# Tuning a nanobody against a Streptomyces YceI-like protein

The target is a lipid/polyisoprenoid-binding YceI-like domain-containing protein from Streptomyces, and this sequence may be just one domain of it.

Target sequence: MTVDGTWAITYQGPTGDKQADLVLSTDGTTMTGTFDGTPIDDGEIHGTEFSYTAKLTSPAKIKVKTTGTVDGDTMSGKVKAAFMTFKFSGKRKAE

The site lies mostly on beta strands. Acidic Asp42, Glu44 and Glu49 sit around His46, Phe50 and Ser51, while Lys65, Thr67, Lys78 and Lys80 form a more basic stretch. The binder is a nanobody, numbered sequentially along its chain rather than by an antibody scheme.

Starting nanobody: QVQLVESGGGSVQAGGSLRLSCAASGNGFVIITAGWFRQAPGKEREGVAALRADIGRTYYADSVKGRFTVSLDNAKNTVYLQMNSLKPEDTALYYCAADDGPILSPLKRQHLYDYWGQGTQVTVSA

Predicted complex (target, then binder):
Amino acid sequence: MTVDGTWAITYQGPTGDKQADLVLSTDGTTMTGTFDGTPIDDGEIHGTEFSYTAKLTSPAKIKVKTTGTVDGDTMSGKVKAAFMTFKFSGKRKAE
Amino acid sequence: QVQLVESGGGSVQAGGSLRLSCAASGNGFVIITAGWFRQAPGKEREGVAALRADIGRTYYADSVKGRFTVSLDNAKNTVYLQMNSLKPEDTALYYCAADDGPILSPLKRQHLYDYWGQGTQVTVSA
């Protein structure tokens, strides 16, 4: 099973659900890509479990740590940003 | 405010054993990933042992596998490193690190740990 491709991510923000595209490419256990256009860092995939970090600039400059799992054409997980944790879910977009 | 305090370091003859402790304090802090790192003089800090409490998995550097054991006591919020069959090459400053989330490569991804102890010295003489 591969995580490569574009994923439509839904997560809960303070003012309701937010959406973003997560674009992923893998080479072995190394994972690269973008979250809503922002390059991800430290990307790894181990089996169905993946993680990455990112430095977001909007609405504020903040480092996030993301972990999640893939099940077929869906994914889910958590994003830790400063003192808050958000759950997310995602579906593979058609290519 | 999360604090990690290491203890249990000291001097020992080769072949001996030591047990390091790392007590975590702070309201609401739950250890999900814990790691032990070490830095010998003139060397970069390296991962020694780690655990992921969420999946019950432990990780060890090849140089210590079979000799060191990492564990967690949830009631005391304390991480341990049992070090057996110690060698002079194990001489280093040992650091405890912890995070309240999963870290997938917990021996290699030191920068992902949010909390660090100040270190405890282990010296193994021939």

Every structure and binding effect here is computed, and none is measured. Each mutant carries one substitution in the nanobody and is compared with the incumbent, the best design so far.

## 1. Leucine 104 to tyrosine

The model says that changing leucine 104 to tyrosine greatly weakens the interface. In the starting design, this CDR3 leucine packs against the target's His46, Glu49, Phe50 and Ser51. With tyrosine, no reliable binding arrangement emerges. A rigid ring tipped with a hydroxyl may simply not fit where the smaller, branched leucine does.

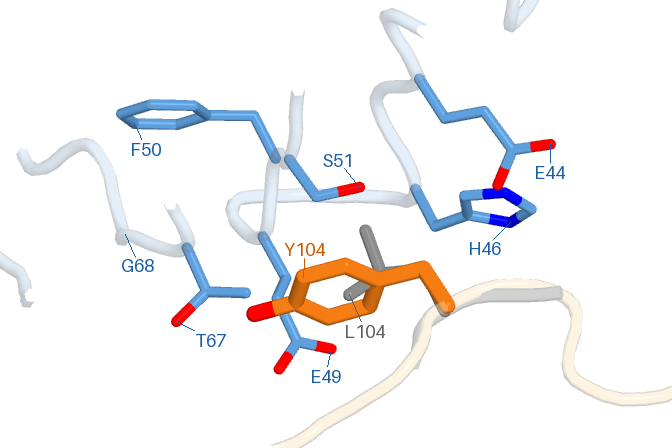
Leucine 104 (old side chain, gray) to tyrosine (new, orange), laid onto the incumbent's pose near target residues His46, Glu49, Phe50 and Ser51 (blue). Dashes in these pictures mark polar contacts in a single prediction; the discussion ignores those that don't recur across predictions.

## 2. Leucine 104 to glycine

My short verdict on the prediction for leucine 104 to glycine is much worse. Glycine has no side chain to lay against the target's His46 and Phe50, and the model cannot place the nanobody with confidence. Lost packing and a floppier CDR3 could both contribute.

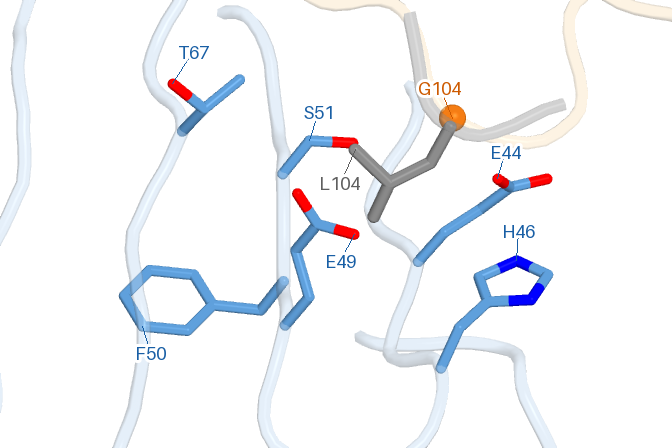
Leucine 104 to glycine, overlaid on the incumbent's pose beside the target's His46, Glu49, Phe50 and Ser51.

## 3. Arginine 109 to isoleucine

Predicted binding by the arginine 109 to isoleucine mutant trails far behind the incumbent's. Arg109, in CDR3, packs on the target's Asp42 and Glu44, forms salt bridges with both and hydrogen-bonds to the Asp42 backbone. Isoleucine has neither a charge nor a side-chain donor to offer these acids, which may be why the complex becomes uncertain.

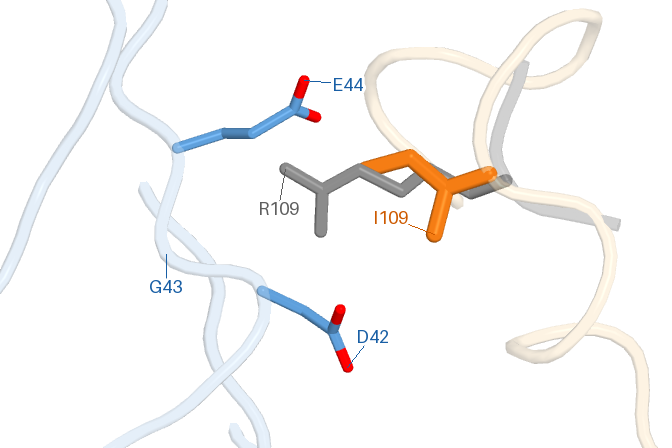
Arginine 109 to isoleucine, with the target's Asp42, Gly43 and Glu44.

## 4. Arginine 109 to leucine

Built from the same incumbent, the arginine 109 to leucine mutant is predicted to be a far weaker binder. Leucine branches farther from the backbone than isoleucine, but it too yields no dependable pose. Hydrocarbon alone seems a poor partner for the target's Asp42 and Glu44.

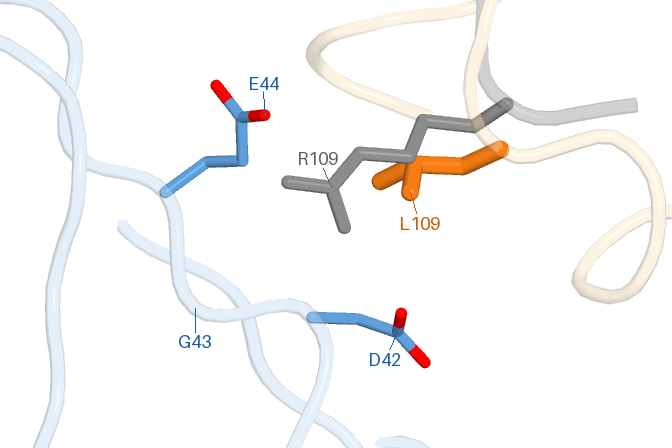
Arginine 109 to leucine, beside the target's Asp42, Gly43 and Glu44.

## 5. Arginine 52 to serine

If you change arginine 52 to serine, predicted binding drops sharply. Arg52 reaches from CDR2 to form a salt bridge with the target's Glu49. Serine is short and neutral, and the model no longer settles on a docking position. That bridge may be an important anchor outside CDR3.

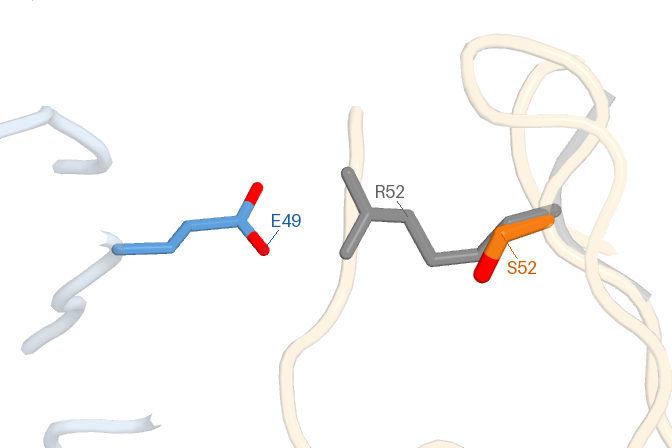
Arginine 52 to serine, overlaid on the incumbent's pose with the target's Glu49.

## 6. Leucine 104 to tryptophan

According to the model, leucine 104 to tryptophan badly weakens the interface. Tryptophan offers far more surface than leucine, yet the packing on the target's His46 and Phe50 gives way to an unresolved pose. As with tyrosine, the ring is probably too bulky for this spot.

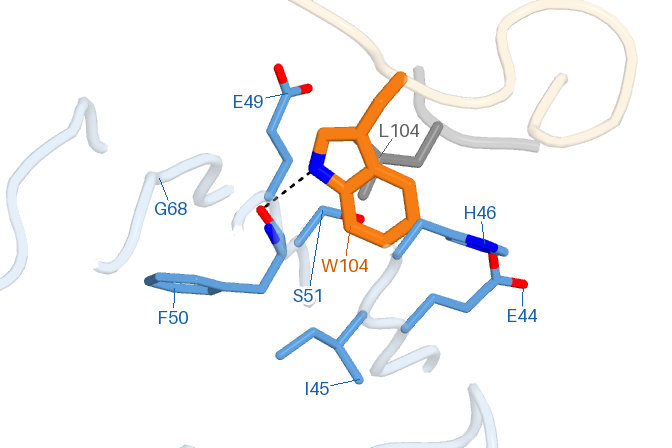
Leucine 104 to tryptophan, near the target's Glu44, His46, Glu49, Phe50 and Ser51.

## 7. Histidine 111 to glycine

Summed up briefly, the forecast for histidine 111 to glycine is far worse. His111, in CDR3, rests against the target's Asp42 and hydrogen-bonds to it. Glycine removes the ring responsible for both, and no trustworthy complex is found. The acid appears to benefit from a hydrogen-bonding partner here.

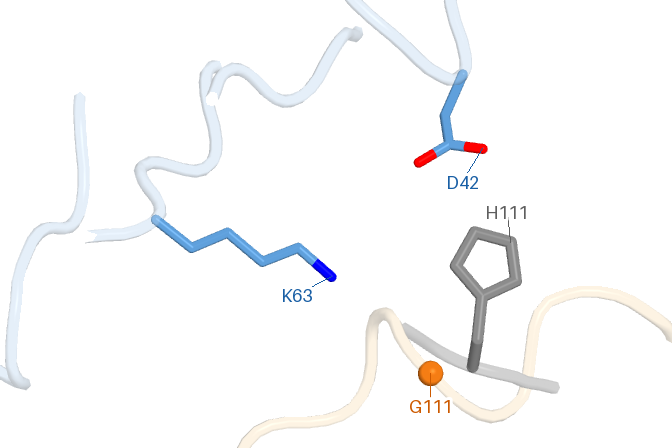
Histidine 111 to glycine, with the target's Asp42 and Lys63.

## 8. Alanine 53 to threonine

Modelled binding by the alanine 53 to threonine mutant surpasses the incumbent's. Neither residue at this CDR2 position touches the target consistently, so direct contacts do not explain the gain. The branched threonine might steady the loop that holds the nanobody's Arg52, though that is conjecture. This mutant becomes the incumbent, and Thr53 carries forward.

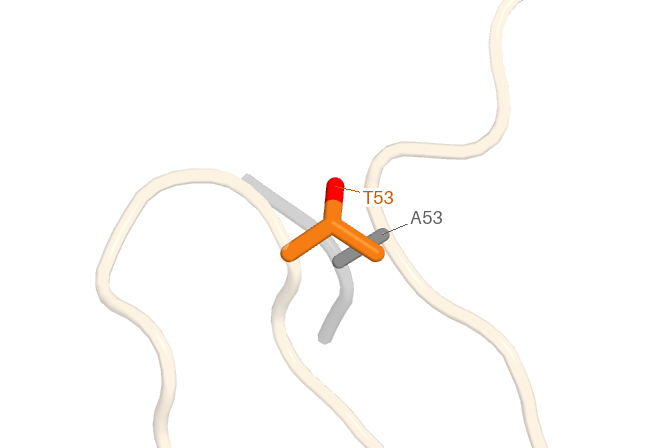
Alanine 53 to threonine, with no target residue close enough to draw.

## 9. Serine 105 to threonine

The serine 105 to threonine mutant, built on the new incumbent, is predicted to be neither stronger nor weaker. Ser105 in CDR3 hydrogen-bonds to the target's Glu44. Threonine keeps that bond and adds packing on the same glutamate. The shared hydroxyl seems to be the useful part, with the extra methyl merely tolerated. Serine stays.

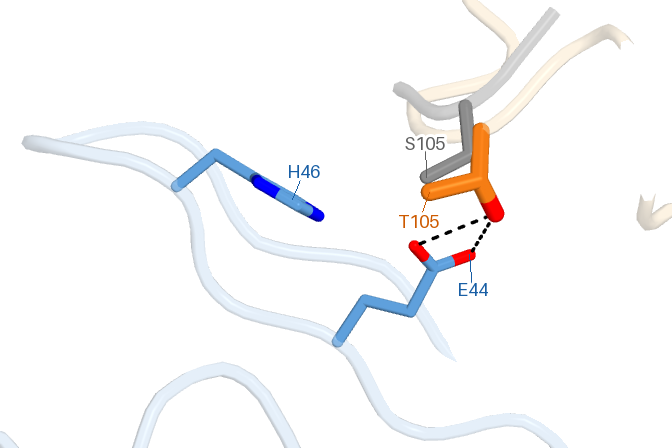
Serine 105 to threonine, beside the target's Glu44 and His46.

## 10. Arginine 109 to tyrosine

Change arginine 109 to tyrosine and computed binding falls steeply. Tyrosine can donate a hydrogen bond, but it cannot replace the salt bridges to the target's Asp42 and Glu44, and its complex is too uncertain to interpret. Together with isoleucine and leucine, this points to a need for positive charge.

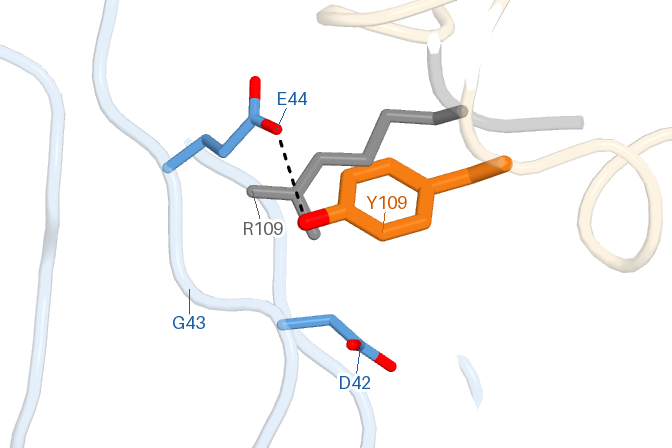
Arginine 109 to tyrosine, with the target's Asp42, Gly43 and Glu44.

## 11. Histidine 111 to aspartate

The model has histidine 111 to aspartate weakening the interface severely. Histidine's hydrogen bond and packing with the target's Asp42 disappear, and aspartate finds no lasting contact of its own. The nanobody's Arg109 also loses its packing on the target's Glu44. Repulsion between the new carboxylate and Asp42 plausibly unsettles this part of the loop.

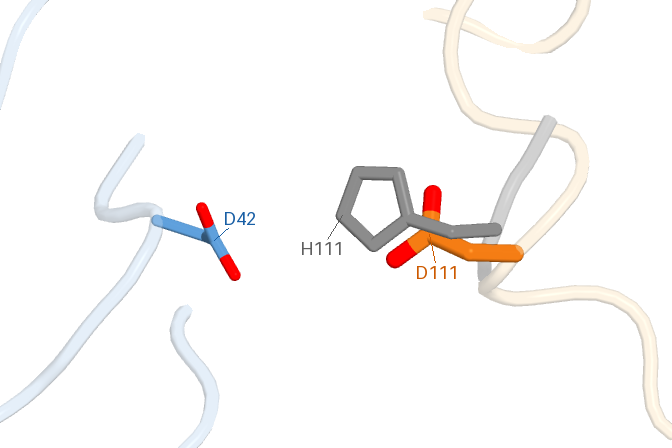
Histidine 111 to aspartate, with the target's Asp42.

## 12. Leucine 104 to glycine, with Thr53

I would sum up the prediction for leucine 104 to glycine on this background as much worse. The incumbent's leucine now packs on the target's Glu44 as well as His46, Glu49, Phe50 and Ser51. Without it, the pose is again unreliable, so the nanobody's Thr53 does not appear to make this packing dispensable.

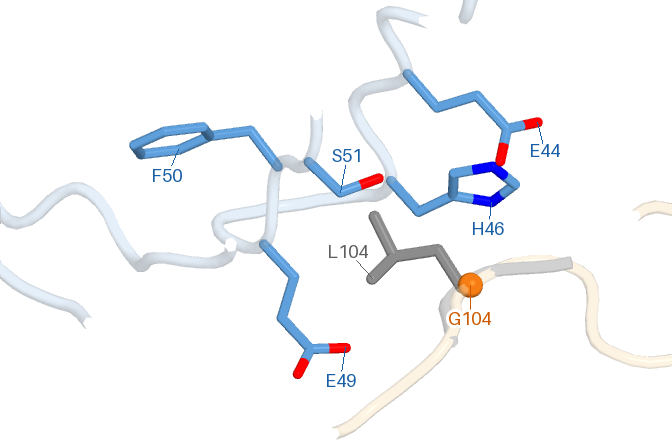
Leucine 104 to glycine, laid onto the incumbent's pose near the target's Glu44, His46, Glu49, Phe50 and Ser51.

## 13. Arginine 52 to lysine

Expected binding by the arginine 52 to lysine mutant falls far short of the incumbent's. Lysine keeps the positive charge, yet the model finds no convincing complex. The salt bridge to the target's Glu49 may depend on arginine's longer reach and flat guanidinium group, which both lysine and serine lack.

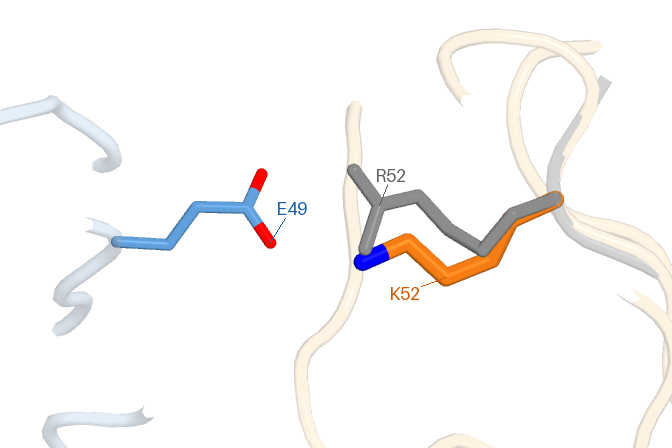
Arginine 52 to lysine, overlaid on the incumbent's pose with the target's Glu49.

## 14. Tyrosine 113 to phenylalanine

Made from the incumbent, the tyrosine 113 to phenylalanine mutant is a much weaker binder in the model. Tyr113 in CDR3 has no persistent contact with the target, yet removing its hydroxyl leaves the docking in doubt. The interface contacts offer no explanation. Perhaps the hydroxyl helps hold the loop's shape from within the nanobody.

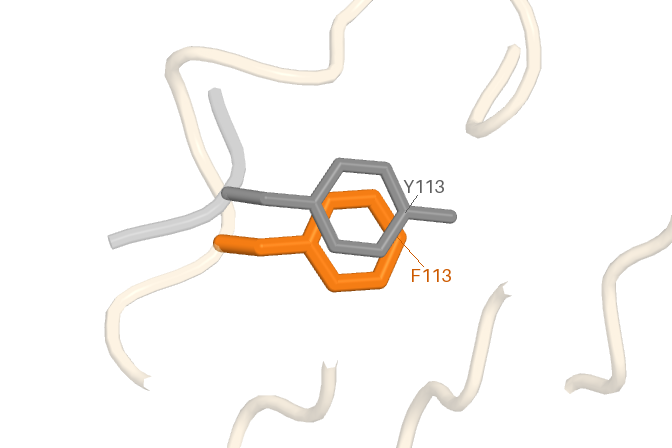
Tyrosine 113 to phenylalanine, with no target residue near enough to show.

## 15. Leucine 104 to valine

If you swap leucine 104 to valine, predicted binding goes down a long way. Valine is still hydrophobic, but it is shorter and branches next to the backbone, so it may not reach the surface around the target's His46 and Phe50. No credible pose results. With larger and smaller replacements all faring poorly, leucine's particular shape seems to matter.

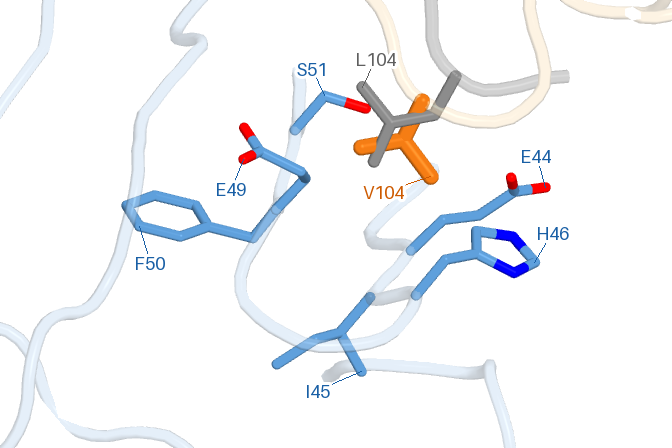
Leucine 104 to valine, near the target's Glu44, His46, Glu49, Phe50 and Ser51.

## 16. Arginine 109 to lysine

The model says arginine 109 to lysine greatly strengthens the interface. Arginine packs on and forms salt bridges with the target's Asp42 and Glu44, whereas lysine bridges to Asp42 and only packs on Glu44. This sparser set of contacts does not explain the gain. Lysine does keep the charge that the neutral replacements lack, and its slimmer tip may be easier to accommodate. Lys109 joins Thr53 in the new incumbent.

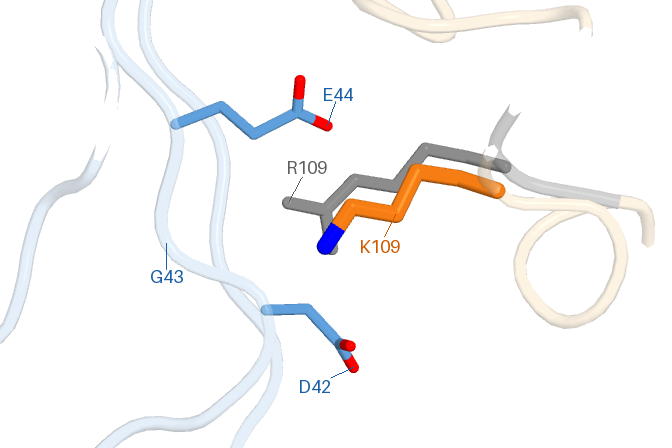
Arginine 109 to lysine, beside the target's Asp42, Gly43 and Glu44.

## 17. Glycine 101 to methionine

In a word, the prediction for glycine 101 to methionine is better. Gly101 in CDR3 makes no regular contact, while methionine packs on the target's Lys65, Thr66, Lys78 and Lys80. Lysines have long hydrocarbon stems, which can suit a flexible, nonpolar neighbor.

Nearby nanobody residues gain contacts too. Asp99 adds a salt bridge to the target's Lys80, the Pro102 backbone hydrogen-bonds to its Thr67, and Asp114 packs on its Phe83. Filling this space appears to seat the loop more closely. Met101 is kept, making this the incumbent.

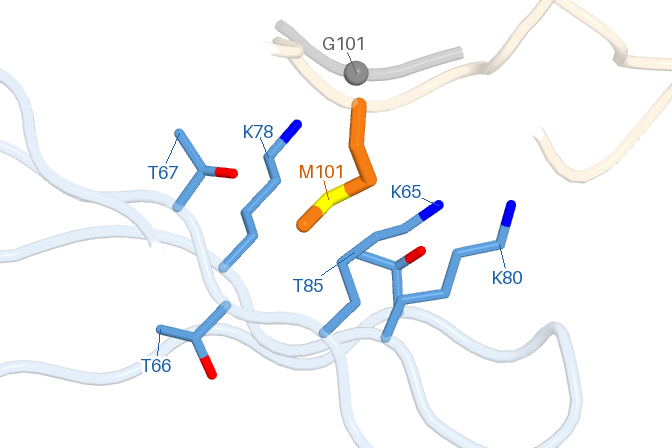
Glycine 101 to methionine, among the target's Lys65, Thr66, Thr67, Lys78 and Lys80.

## 18. Leucine 112 to tyrosine

Computed binding by the leucine 112 to tyrosine mutant trails the incumbent's. Leu112 in CDR3 packs on the target's Lys65 and hydrogen-bonds to it through the backbone. Tyrosine retains both, adds a hydrogen bond to the target's Asp42 backbone, and packs on the target's Asp42, Ser51, Tyr52 and Thr53. The added contacts do not account for the decline, though fitting the ring may cost some strain. Leucine stays.

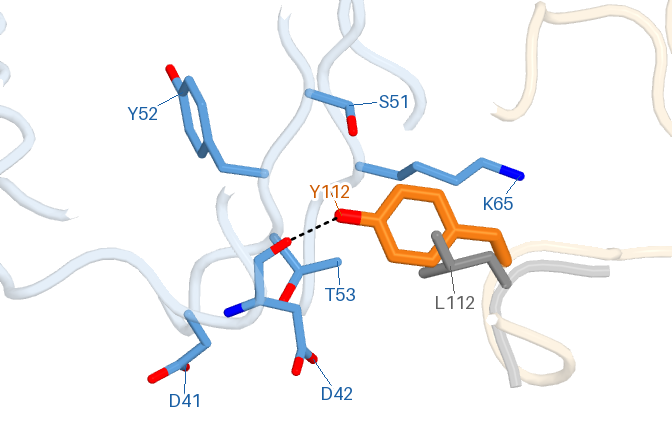
Leucine 112 to tyrosine, with the target's Asp42, Ser51, Tyr52, Thr53 and Lys65.

## 19. Lysine 109 to arginine

The lysine 109 to arginine mutant, built from the Met101 incumbent, is predicted to be the weaker binder. By now Lys109 only grazes the target's Asp42 and Glu44. Arginine restores packing and salt bridges with both, plus the hydrogen bond to the Asp42 backbone, so contacts again fail to explain the ranking. Exposed salt bridges can return less than they cost in displaced water and lost mobility. Lysine stays, preferred over arginine on both backgrounds.

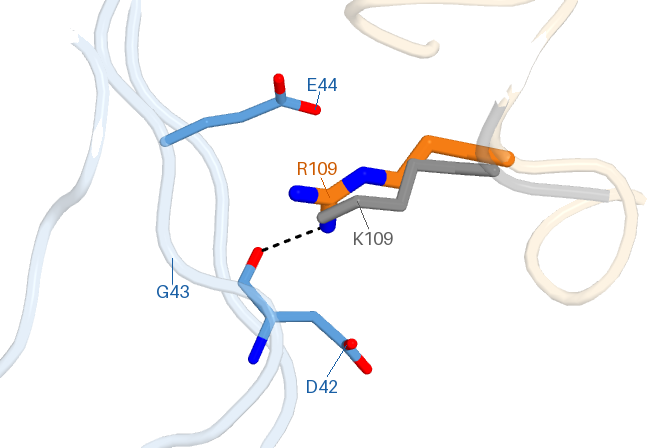
Lysine 109 to arginine, with the target's Asp42, Gly43 and Glu44.

## What this target wants

The best design overall is mutant 17, which combines alanine 53 to threonine, glycine 101 to methionine and arginine 109 to lysine. It is predicted to bind far better than the starting nanobody, and its interface is modelled with confidence.

Final nanobody: QVQLVESGGGSVQAGGSLRLSCAASGNGFVIITAGWFRQAPGKEREGVAALRTDIGRTYYADSVKGRFTVSLDNAKNTVYLQMNSLKPEDTALYYCAADDMPILSPLKKQHLYDYWGQGTQVTVSA

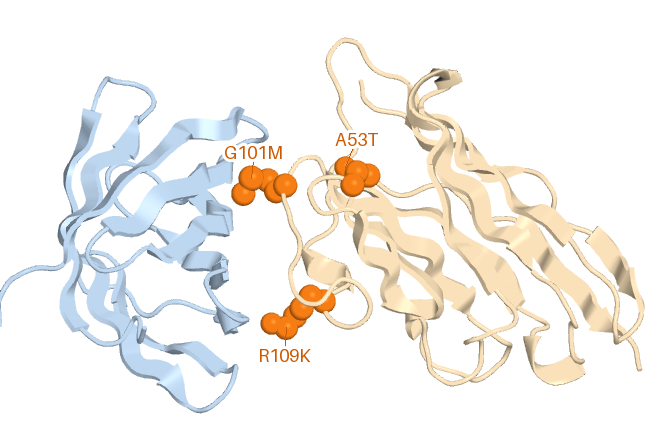
The final complex, with the target pale blue, the nanobody pale orange, and the side chains that differ from the start as orange spheres.

Along the target's acidic stretch, the predictions favor a nanobody with arginine at 52 for Glu49, histidine at 111 for Asp42, and a small hydroxyl side chain at 105 for Glu44. Position 109 does best with a positive charge, preferably lysine, even though its direct contact ends up slight. Nanobody position 104 calls for leucine against the target's His46, Phe50 and their neighbors.

On the basic stretch, the modelled interface pairs the nanobody's Asp99, Asp100 and Asp114 with the target's Lys80, and Asp99 and Asp114 with its Lys65 too, although these aspartates are never varied. Methionine at 101 is favored for packing among the lysines. The nanobody's Pro102 sits on the target's Thr67, its Leu112 on Lys65, and its Tyr115 on Phe83. Threonine at 53 and tyrosine at 113 are preferred despite making no steady target contact.

The predictions disfavor aromatic or smaller residues at nanobody position 104, neutral ones at 109, glycine or an acid at 111, and tyrosine at 112. They also warn against trusting conservative swaps, since lysine at 52 and phenylalanine at 113 are both costly, and against assuming that more contacts make a better design.